# Mutating a minibinder against an AbrB family regulator

The target is a transcriptional regulator of the AbrB family from the archaeal family Desulfurococcaceae, and the sequence used may be just one domain of it. Its site combines an exposed strand edge with a neighboring helix, nearby strands and charged loops.

Target sequence: MPATIEETVKVDQKGRITIPIAVRELFDIREGMYLLMIADKEAREIKLVPLPVAAKLAKLKLLVEDRTGVLAELTRFIAGYNVDIVSTKCVVLKREELGECEMIVDISKTGWADPSVIVGELRKLEPVKNVELVQLSV

Starting binder, 82 residues: MKVIIKDSEEEALKELAEVLEELKGKRFRVLIEAINKETGYPRFQEYIGESDERIAKQVLDLAKEFLKNHNFKPKRISVIEE

Computed backbone of the complex, before any changes:
């Protein structure tokens, strides 16, 4: 049966922690990998989720109309290119006018060399007011 | 905080709709965790807003589209009144 690993870690003066080597070995965590952090205040827990090594990640910020159906249409549009949506966070900025979505996407299955291709495609959509590429995986 | 744990998209969305109806007029946060059934990798969606009939429908439509994407299996939906 798999063993549970329990270790304490100390937060340093810059807010950093070291993932213990036993945990890194168990999950094959290496330098340069991305982890998705999910902090759940109600459960009082923080999850760190490893992402695939081969992923070609992009972080997108979309400024869109706050109109029924727009966000669902955007999600379907992105998925239609074989873009894997890892996470989405959508917030209403101005009711019935403006919303904002931040997305982490993986373009490794698209055949594209460059995540900027998805930015160009998204900008063609009428309800999309702005698209920014916030962060690129190295 | 209301936590929804259902294996079925249909059951998860039905319960989400009921919770959002109870939150009409209130600010809320929804976090959806799903599993891609083909790869086993987790996927996440969060929505933050104020509840009314339009917003509840938008959240449900977005959740439905998210769960249909890549044939996801819902794992946990957390709804937090703020």
């Amino acid at each position: 049966m798999p063993a549970t690993i329990e270790e304490t870690v100390k937060v340093d003066q810059k807010g950093r922690i070291t993932i213990p080597i036993a945990v890194r070995e168990l999950f094959d965590i290496r330098e340069g990998m991305y982890l998705l952090m999910i902090a759940d205040k109600e459960a009082r827990e923080i999850k760190l989720v490893p992402l695939p090594v081969a992923a070609k990640l992009a972080k997108l910020k979309l400024l869109v109309e706050d109109r029924t159906g727009v966000l669902a249409e955007l999600t379907r549009f992105i998925a239609g290119y074989n873009v894997d949506i890892v996470s989405t966070k959508c917030v209403v900025l101005k009711r019935e006018e403006l919303g904002e979505c931040e997305m982490i996407v993986d373009i490794s299955k698209t055949g594209w060399a460059d995540p900027s291709v998805i930015v160009g495609e998204l900008r063609k959509l009428e309800p999309v007011k702005n698209v920014e590429l916030v962060q690129l995986s190295v | 905080m209301k936590v929804i744990i259902k294996d079925s998209e249909e059951e998860a969305l039905k319960e989400l709709a009921e919770v959002l109806e109870e939150l009409k007029g209130k600010r809320f946060r929804v976090l959806i965790e799903a599993i891609n059934k083909e790869t086993g990798y987790p996927r996440f969606q969060e929505y933050i807003g104020e509840s009314d009939e339009r917003i509840a429908k938008q959240v449900l439509d977005l959740a439905k589209e998210f769960l249909k994407n890549h044939n996801f299996k819902p794992k946990r939906i957390s709804v937090i009144e703020e």

Every structure and outcome reported here was computed, not measured. The starting design, which was the initial running best, paired its third strand with target residues V86 to V92 and laid its second helix beside the target helix bearing L71.

## D to T at position 61

Binder D61, in the second helix, only grazed target A72. Relative to the running best, mutating it to threonine did essentially nothing to predicted binding, and the mutation was not kept. T61 brushed target T68 and A72, and binder L62 gained packing on A72. Position 61 probably lay too near the rim to matter much.

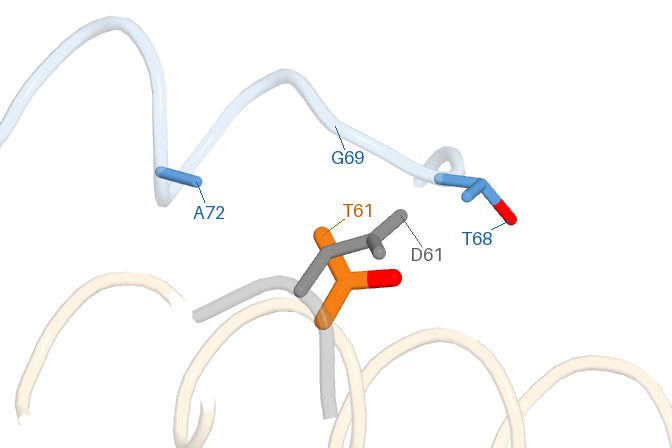
D to T at position 61 near target T68, G69 and A72, with the old side chain in gray, the new one in orange and target residues in blue. In every panel, a dashed line is a polar contact in that particular model; the text follows the consensus of the predictions, so the two can differ.

## M to R at position 1

The binder's first residue, M1, rested against target E42. Arginine in its place seemed inconsequential for predicted binding and was set aside. Although opposite in charge to E42, R1 hardly reached it, perhaps because a chain end is too mobile to hold a salt bridge.

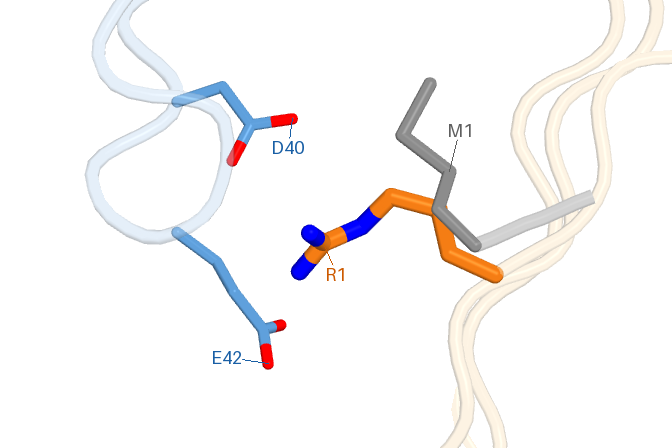
M to R at position 1, with target D40 and E42.

## R to Y at position 76

Binder R76, in the fourth strand, formed a salt bridge with target D40 but sat near the like charge of target K47. With tyrosine in place, the mutant roughly matched the running best in the prediction and was not adopted. Y76 hydrogen bonded to K47, so the lost bridge may have been offset by the new bond and the relief of repulsion.

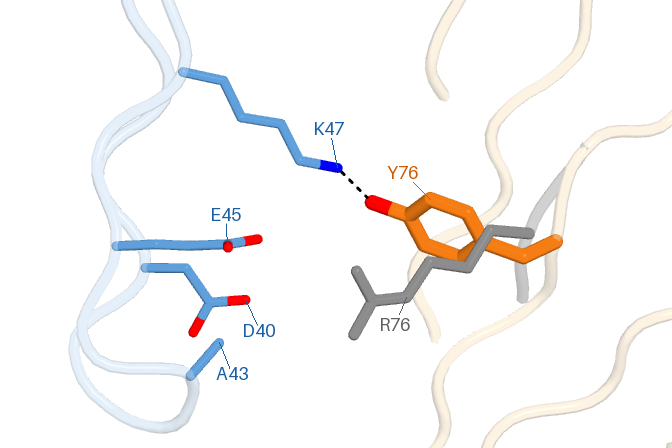
R to Y at position 76, with target D40, A43, E45 and K47.

## E to W at position 33

Binder E33, in the second strand, made a salt bridge with target K47. What the tryptophan mutant did to predicted binding was reduce it, and it was dropped. The complex could not be modelled with confidence, leaving the new contacts unknown. Losing the charge pair and adding a bulky ring were both plausible causes.

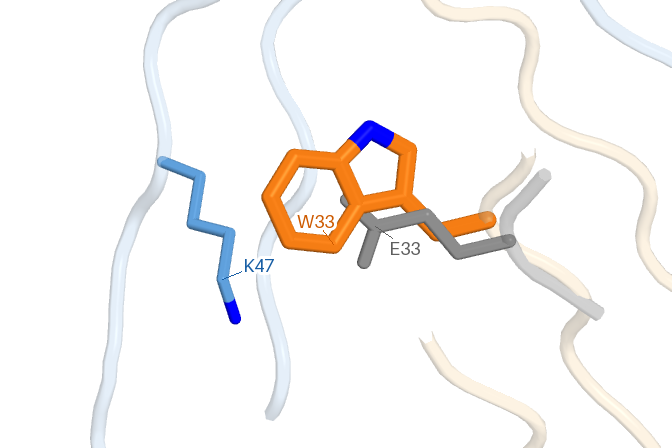
E to W at position 33, with target K47.

## R to E at position 43

Binder R43, on the pairing strand, bridged to target D84 and lay against target V86. Glutamate here appeared unfavorable to predicted binding and was discarded. No reliable binding geometry emerged, but the reversal would have put a negative charge near D84, likely turning attraction into repulsion.

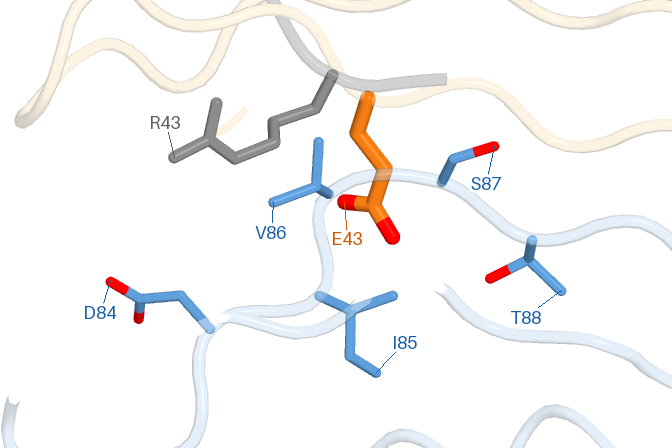
R to E at position 43, with target D84, I85, V86, S87 and T88.

## E to R at position 33 and R to Q at position 54

Binder E33 paired with target K47, while binder R54, in the second helix, paired with target D66 and sat near the positive target R95. With arginine at 33 and glutamine at 54, the mutant was predicted to underperform the running best and was not kept. Its placement on the target was uncertain, and neither mutation could be blamed alone. Still, both replacements tried at 33 removed the acid facing K47, consistent with that pair being useful.

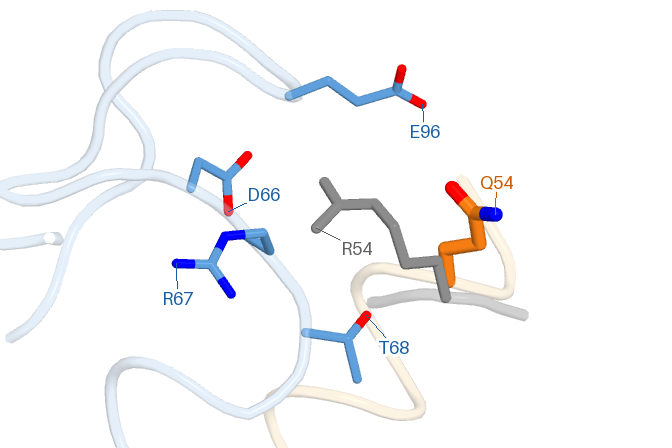
R to Q at position 54, with the mutant overlaid on the earlier design's pose and target D66, R67, T68 and E96 drawn.

## I to V at position 48 and D to R at position 61

Binder I48 made backbone hydrogen bonds with target C90 and V92 and packed against V91, whereas binder D61 skimmed target A72. Together, valine at 48 and arginine at 61 had essentially no effect on computed binding, so neither was retained. V48 preserved the contacts of I48, as suits another strand-favoring branched residue, and R61 only brushed target T68. Binder I55 gained packing on target V92 while binder Y47 lost it on target L71, possibly an even trade.

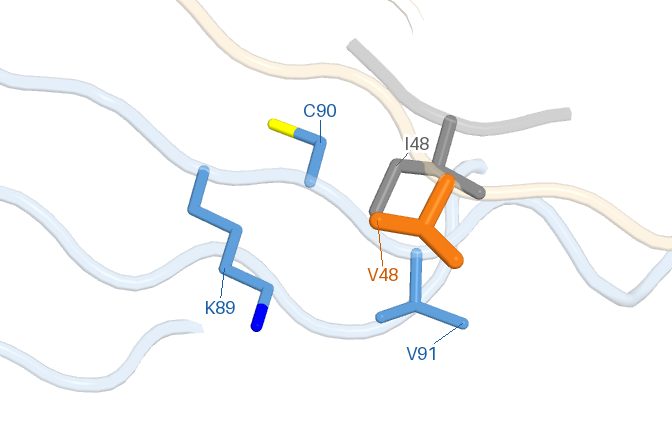
I to V at position 48, with target K89, C90 and V91.

## G to A at position 49

Binder G49, on the pairing strand, had no consistent contact with the target. Alanine there proved strongly favorable to predicted binding, and the mutant became the running best.

The new methyl group packed against target V92. It probably filled a small gap, and replacing flexible glycine may also have steadied the strand. Binder R43 gained packing on target I85 but lost its bridge to D84, and binder Y47 lost contact with target L71. The gain despite these losses suggested that neither contact was indispensable.

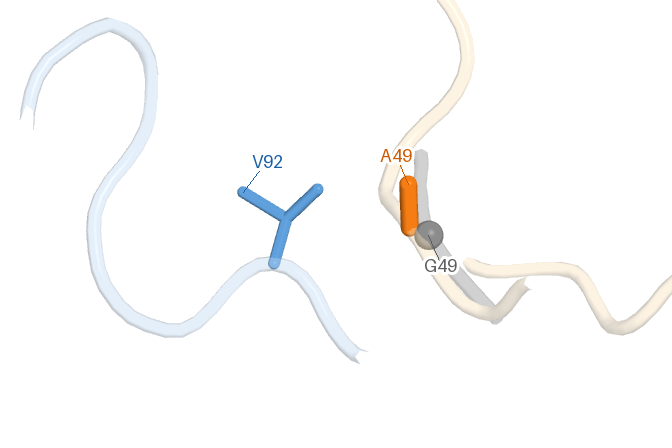
G to A at position 49, with target V92.

## L to F at position 62

Binder L62, in the second helix, packed against target L71. With phenylalanine in place, the binder outperformed the running best in the prediction, and this mutation was carried forward with A49.

F62 kept L71 and also reached target T88 and C90. The larger ring likely filled the largely nonpolar space between the target's helix and edge strand. Binder R43 regained its bridge to target D84, binder Y47 returned to L71, and binder E50 bridged to target R95. Packing of R43 on target I85 and of binder Q45 on T88 was lost.

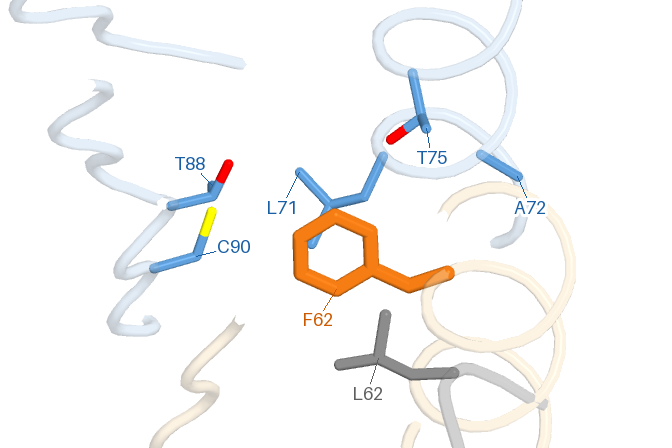
L to F at position 62, with target L71, A72, T75, T88 and C90.

## Q to L at position 45 and H to F at position 70

Binder Q45, on the pairing strand, lightly touched target T88. Binder H70, in the loop after the second helix, skimmed target A79, V83, D84 and I85. The mutant with leucine at 45 and phenylalanine at 70 improved predicted binding and became the running best.

L45 packed on T88, and F70 settled against target T75, A79, D84 and I85. Binder F66 also gained contact with T88, while binder I80 left target E42. Replacing polar side chains with hydrophobic ones probably extended the buried patch, though the credit could not be divided between the mutations.

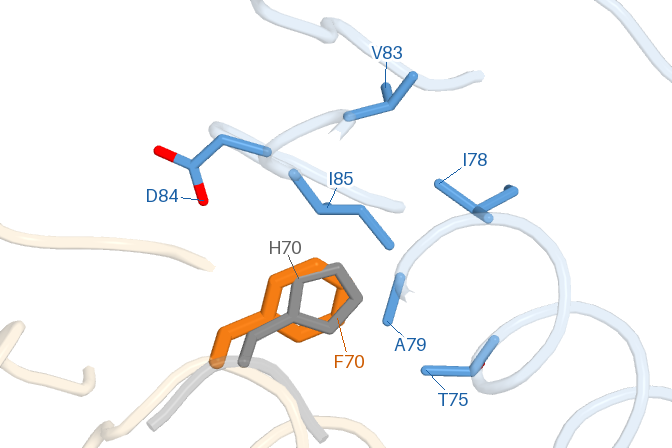
H to F at position 70, with target T75, I78, A79, V83, D84 and I85.

## Y to W at position 47

Binder Y47, on the pairing strand, lay against target L71 and C90. Tryptophan in its place seemed highly unfavorable to predicted binding and was rejected.

W47 touched the same residues, and binder F66 gained packing on target I85. However, binder K57 lost contact with target T68, and binder Q58 lost its hydrogen bonds to the backbone of target R67 and G69. The bulkier ring may have nudged the binder's helix away from that loop.

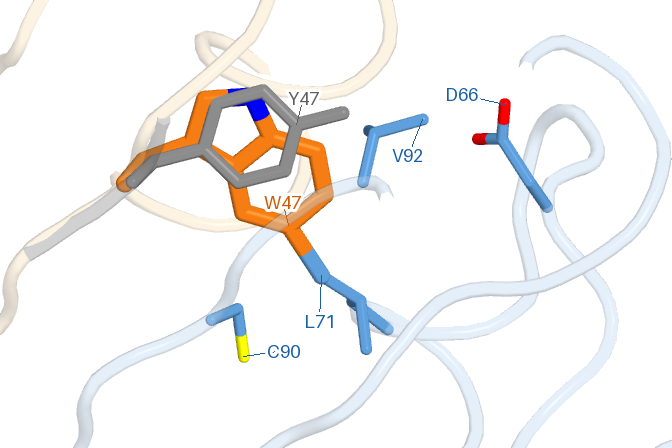
Y to W at position 47, with target D66, L71, C90 and V92.

## E to L at position 46 and E to R at position 65

Binder E46 made backbone hydrogen bonds with target T88 and C90 and lay against K89. Binder E65, in the second helix, packed on target A72, T75 and R76, forming a salt bridge with that arginine. With leucine at 46 and arginine at 65, the mutant fell far short of the running best in predicted binding and was dropped.

L46 preserved the strand contacts, but R65 kept only A72 and T75. Binder Q58 traded its bonds to the backbone of target R67 and G69 for one to D66, and binder R29 gained a bridge to target D40. Removing acids beside target K89 and R76 probably hurt, although neither mutation was tested alone.

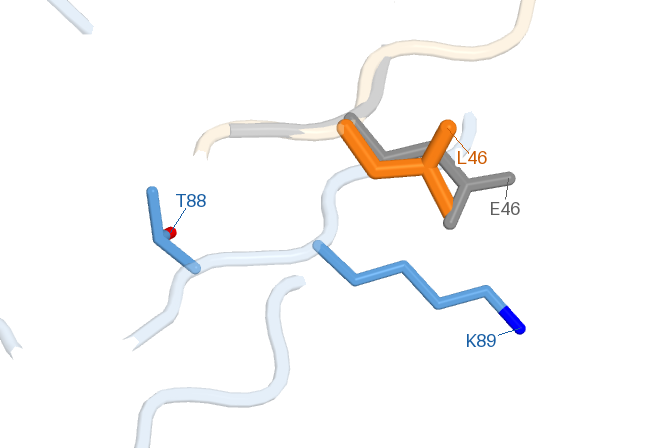
E to L at position 46, with target T88 and K89.

## K to R at position 64

Binder K64, in the second helix, made no lasting target contact. The arginine mutant left predicted binding essentially unchanged and was not kept. R64 also stayed clear of the target, so the swap presumably just exchanged one exposed positive charge for another.

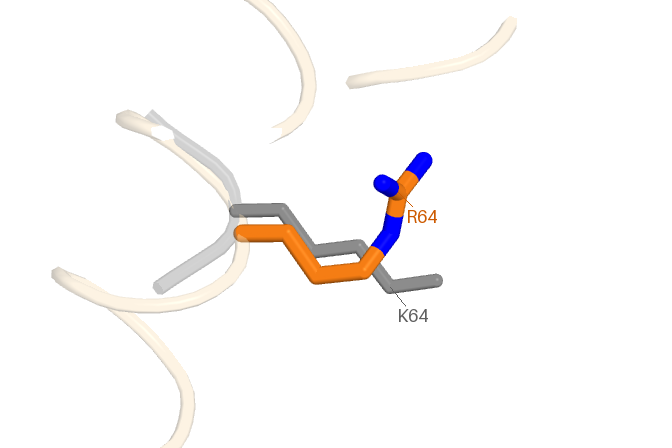
K to R at position 64, with no target residue near enough to draw.

## S to A at position 51

Binder S51, at the end of the pairing strand, had no regular partner on the target. Alanine appeared inconsequential for predicted binding and was not retained. A51 found no partner either, which likely explained the result. A bridge appeared between binder R29 and target D40 without evident benefit.

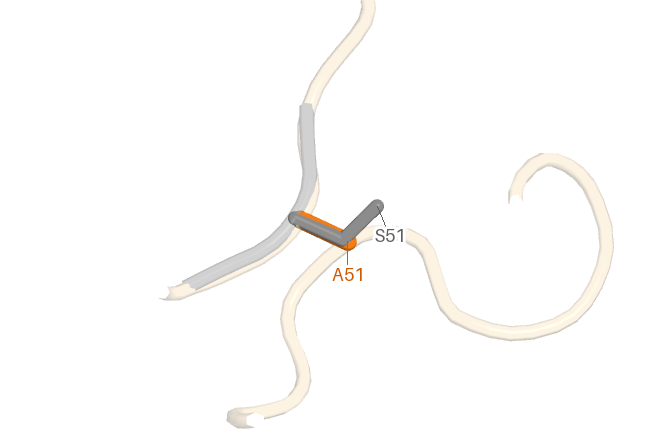
S to A at position 51, with no target residue within drawing range.

## D to E at position 61

Binder D61 still only grazed target A72. With glutamate in place, the mutant was computed to be about level with the running best, which stayed. E61 brushed target T68, G69 and A72, and binder R29 bridged to target E42. As with threonine and arginine here, the contacts were probably too glancing to count.

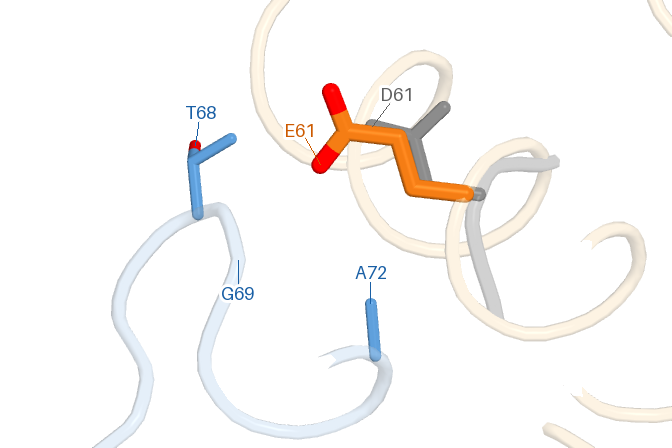
D to E at position 61, with target T68, G69 and A72.

## V to L at position 30

Binder V30, in the second strand, had no persistent target contact. The leucine mutant made essentially no difference to predicted binding and was not adopted. L30 likewise stayed off the interface, where a conservative swap would be expected to do little.

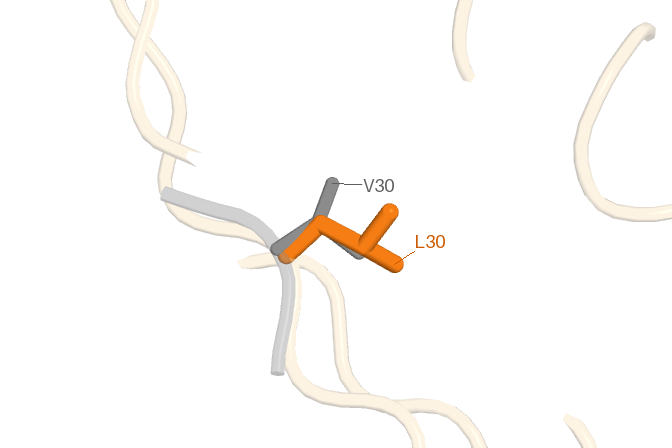
V to L at position 30, with no target residue close enough to show.

## The resulting design

The overall best carried four mutations: Q to L at position 45, G to A at position 49, L to F at position 62 and H to F at position 70. It was predicted to bind far better than the start, with a confidently modelled interface.

Final sequence: MKVIIKDSEEEALKELAEVLEELKGKRFRVLIEAINKETGYPRFLEYIAESDERIAKQVLDFAKEFLKNFNFKPKRISVIEE

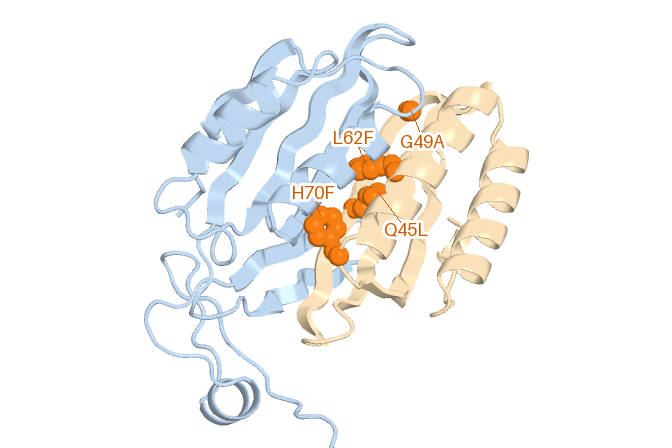
The whole final complex, with the target in pale blue, the binder in pale orange and side chains that differ from the start as orange spheres.

## What this target wants from a binder

The predictions favored a paired strand with close hydrophobic packing beside it. Binder F44, E46 and I48 supplied backbone hydrogen bonds to target V86, T88, C90 and V92, and the F44 ring covered target L36 and I38. Alanine at binder position 49, against V92, gave the largest predicted gain. Phenylalanine at 62 suited the space by target L71, T88 and C90. Leucine at 45 and phenylalanine at 70 were favored as a pair, on T88 and around target A79 and I85.

Around this core, the predictions favored keeping complementary charges: binder E33 opposite target K47, binder R43 near target D84 and, less certainly, binder R54 opposite target D66 and binder E65 opposite target R76. Both mutants with the steepest predicted losses had broken the bonds from binder Q58 to the backbone of target R67 and G69, so these looked worth preserving.

The predictions argued against reversing those charges and against tryptophan at binder positions 33 or 47. Mutations at binder positions 1, 30, 51, 61, 64 and 76 offered little computed gain. The favored changes were nonpolar side chains, sized to fit, where the interface was loosely packed.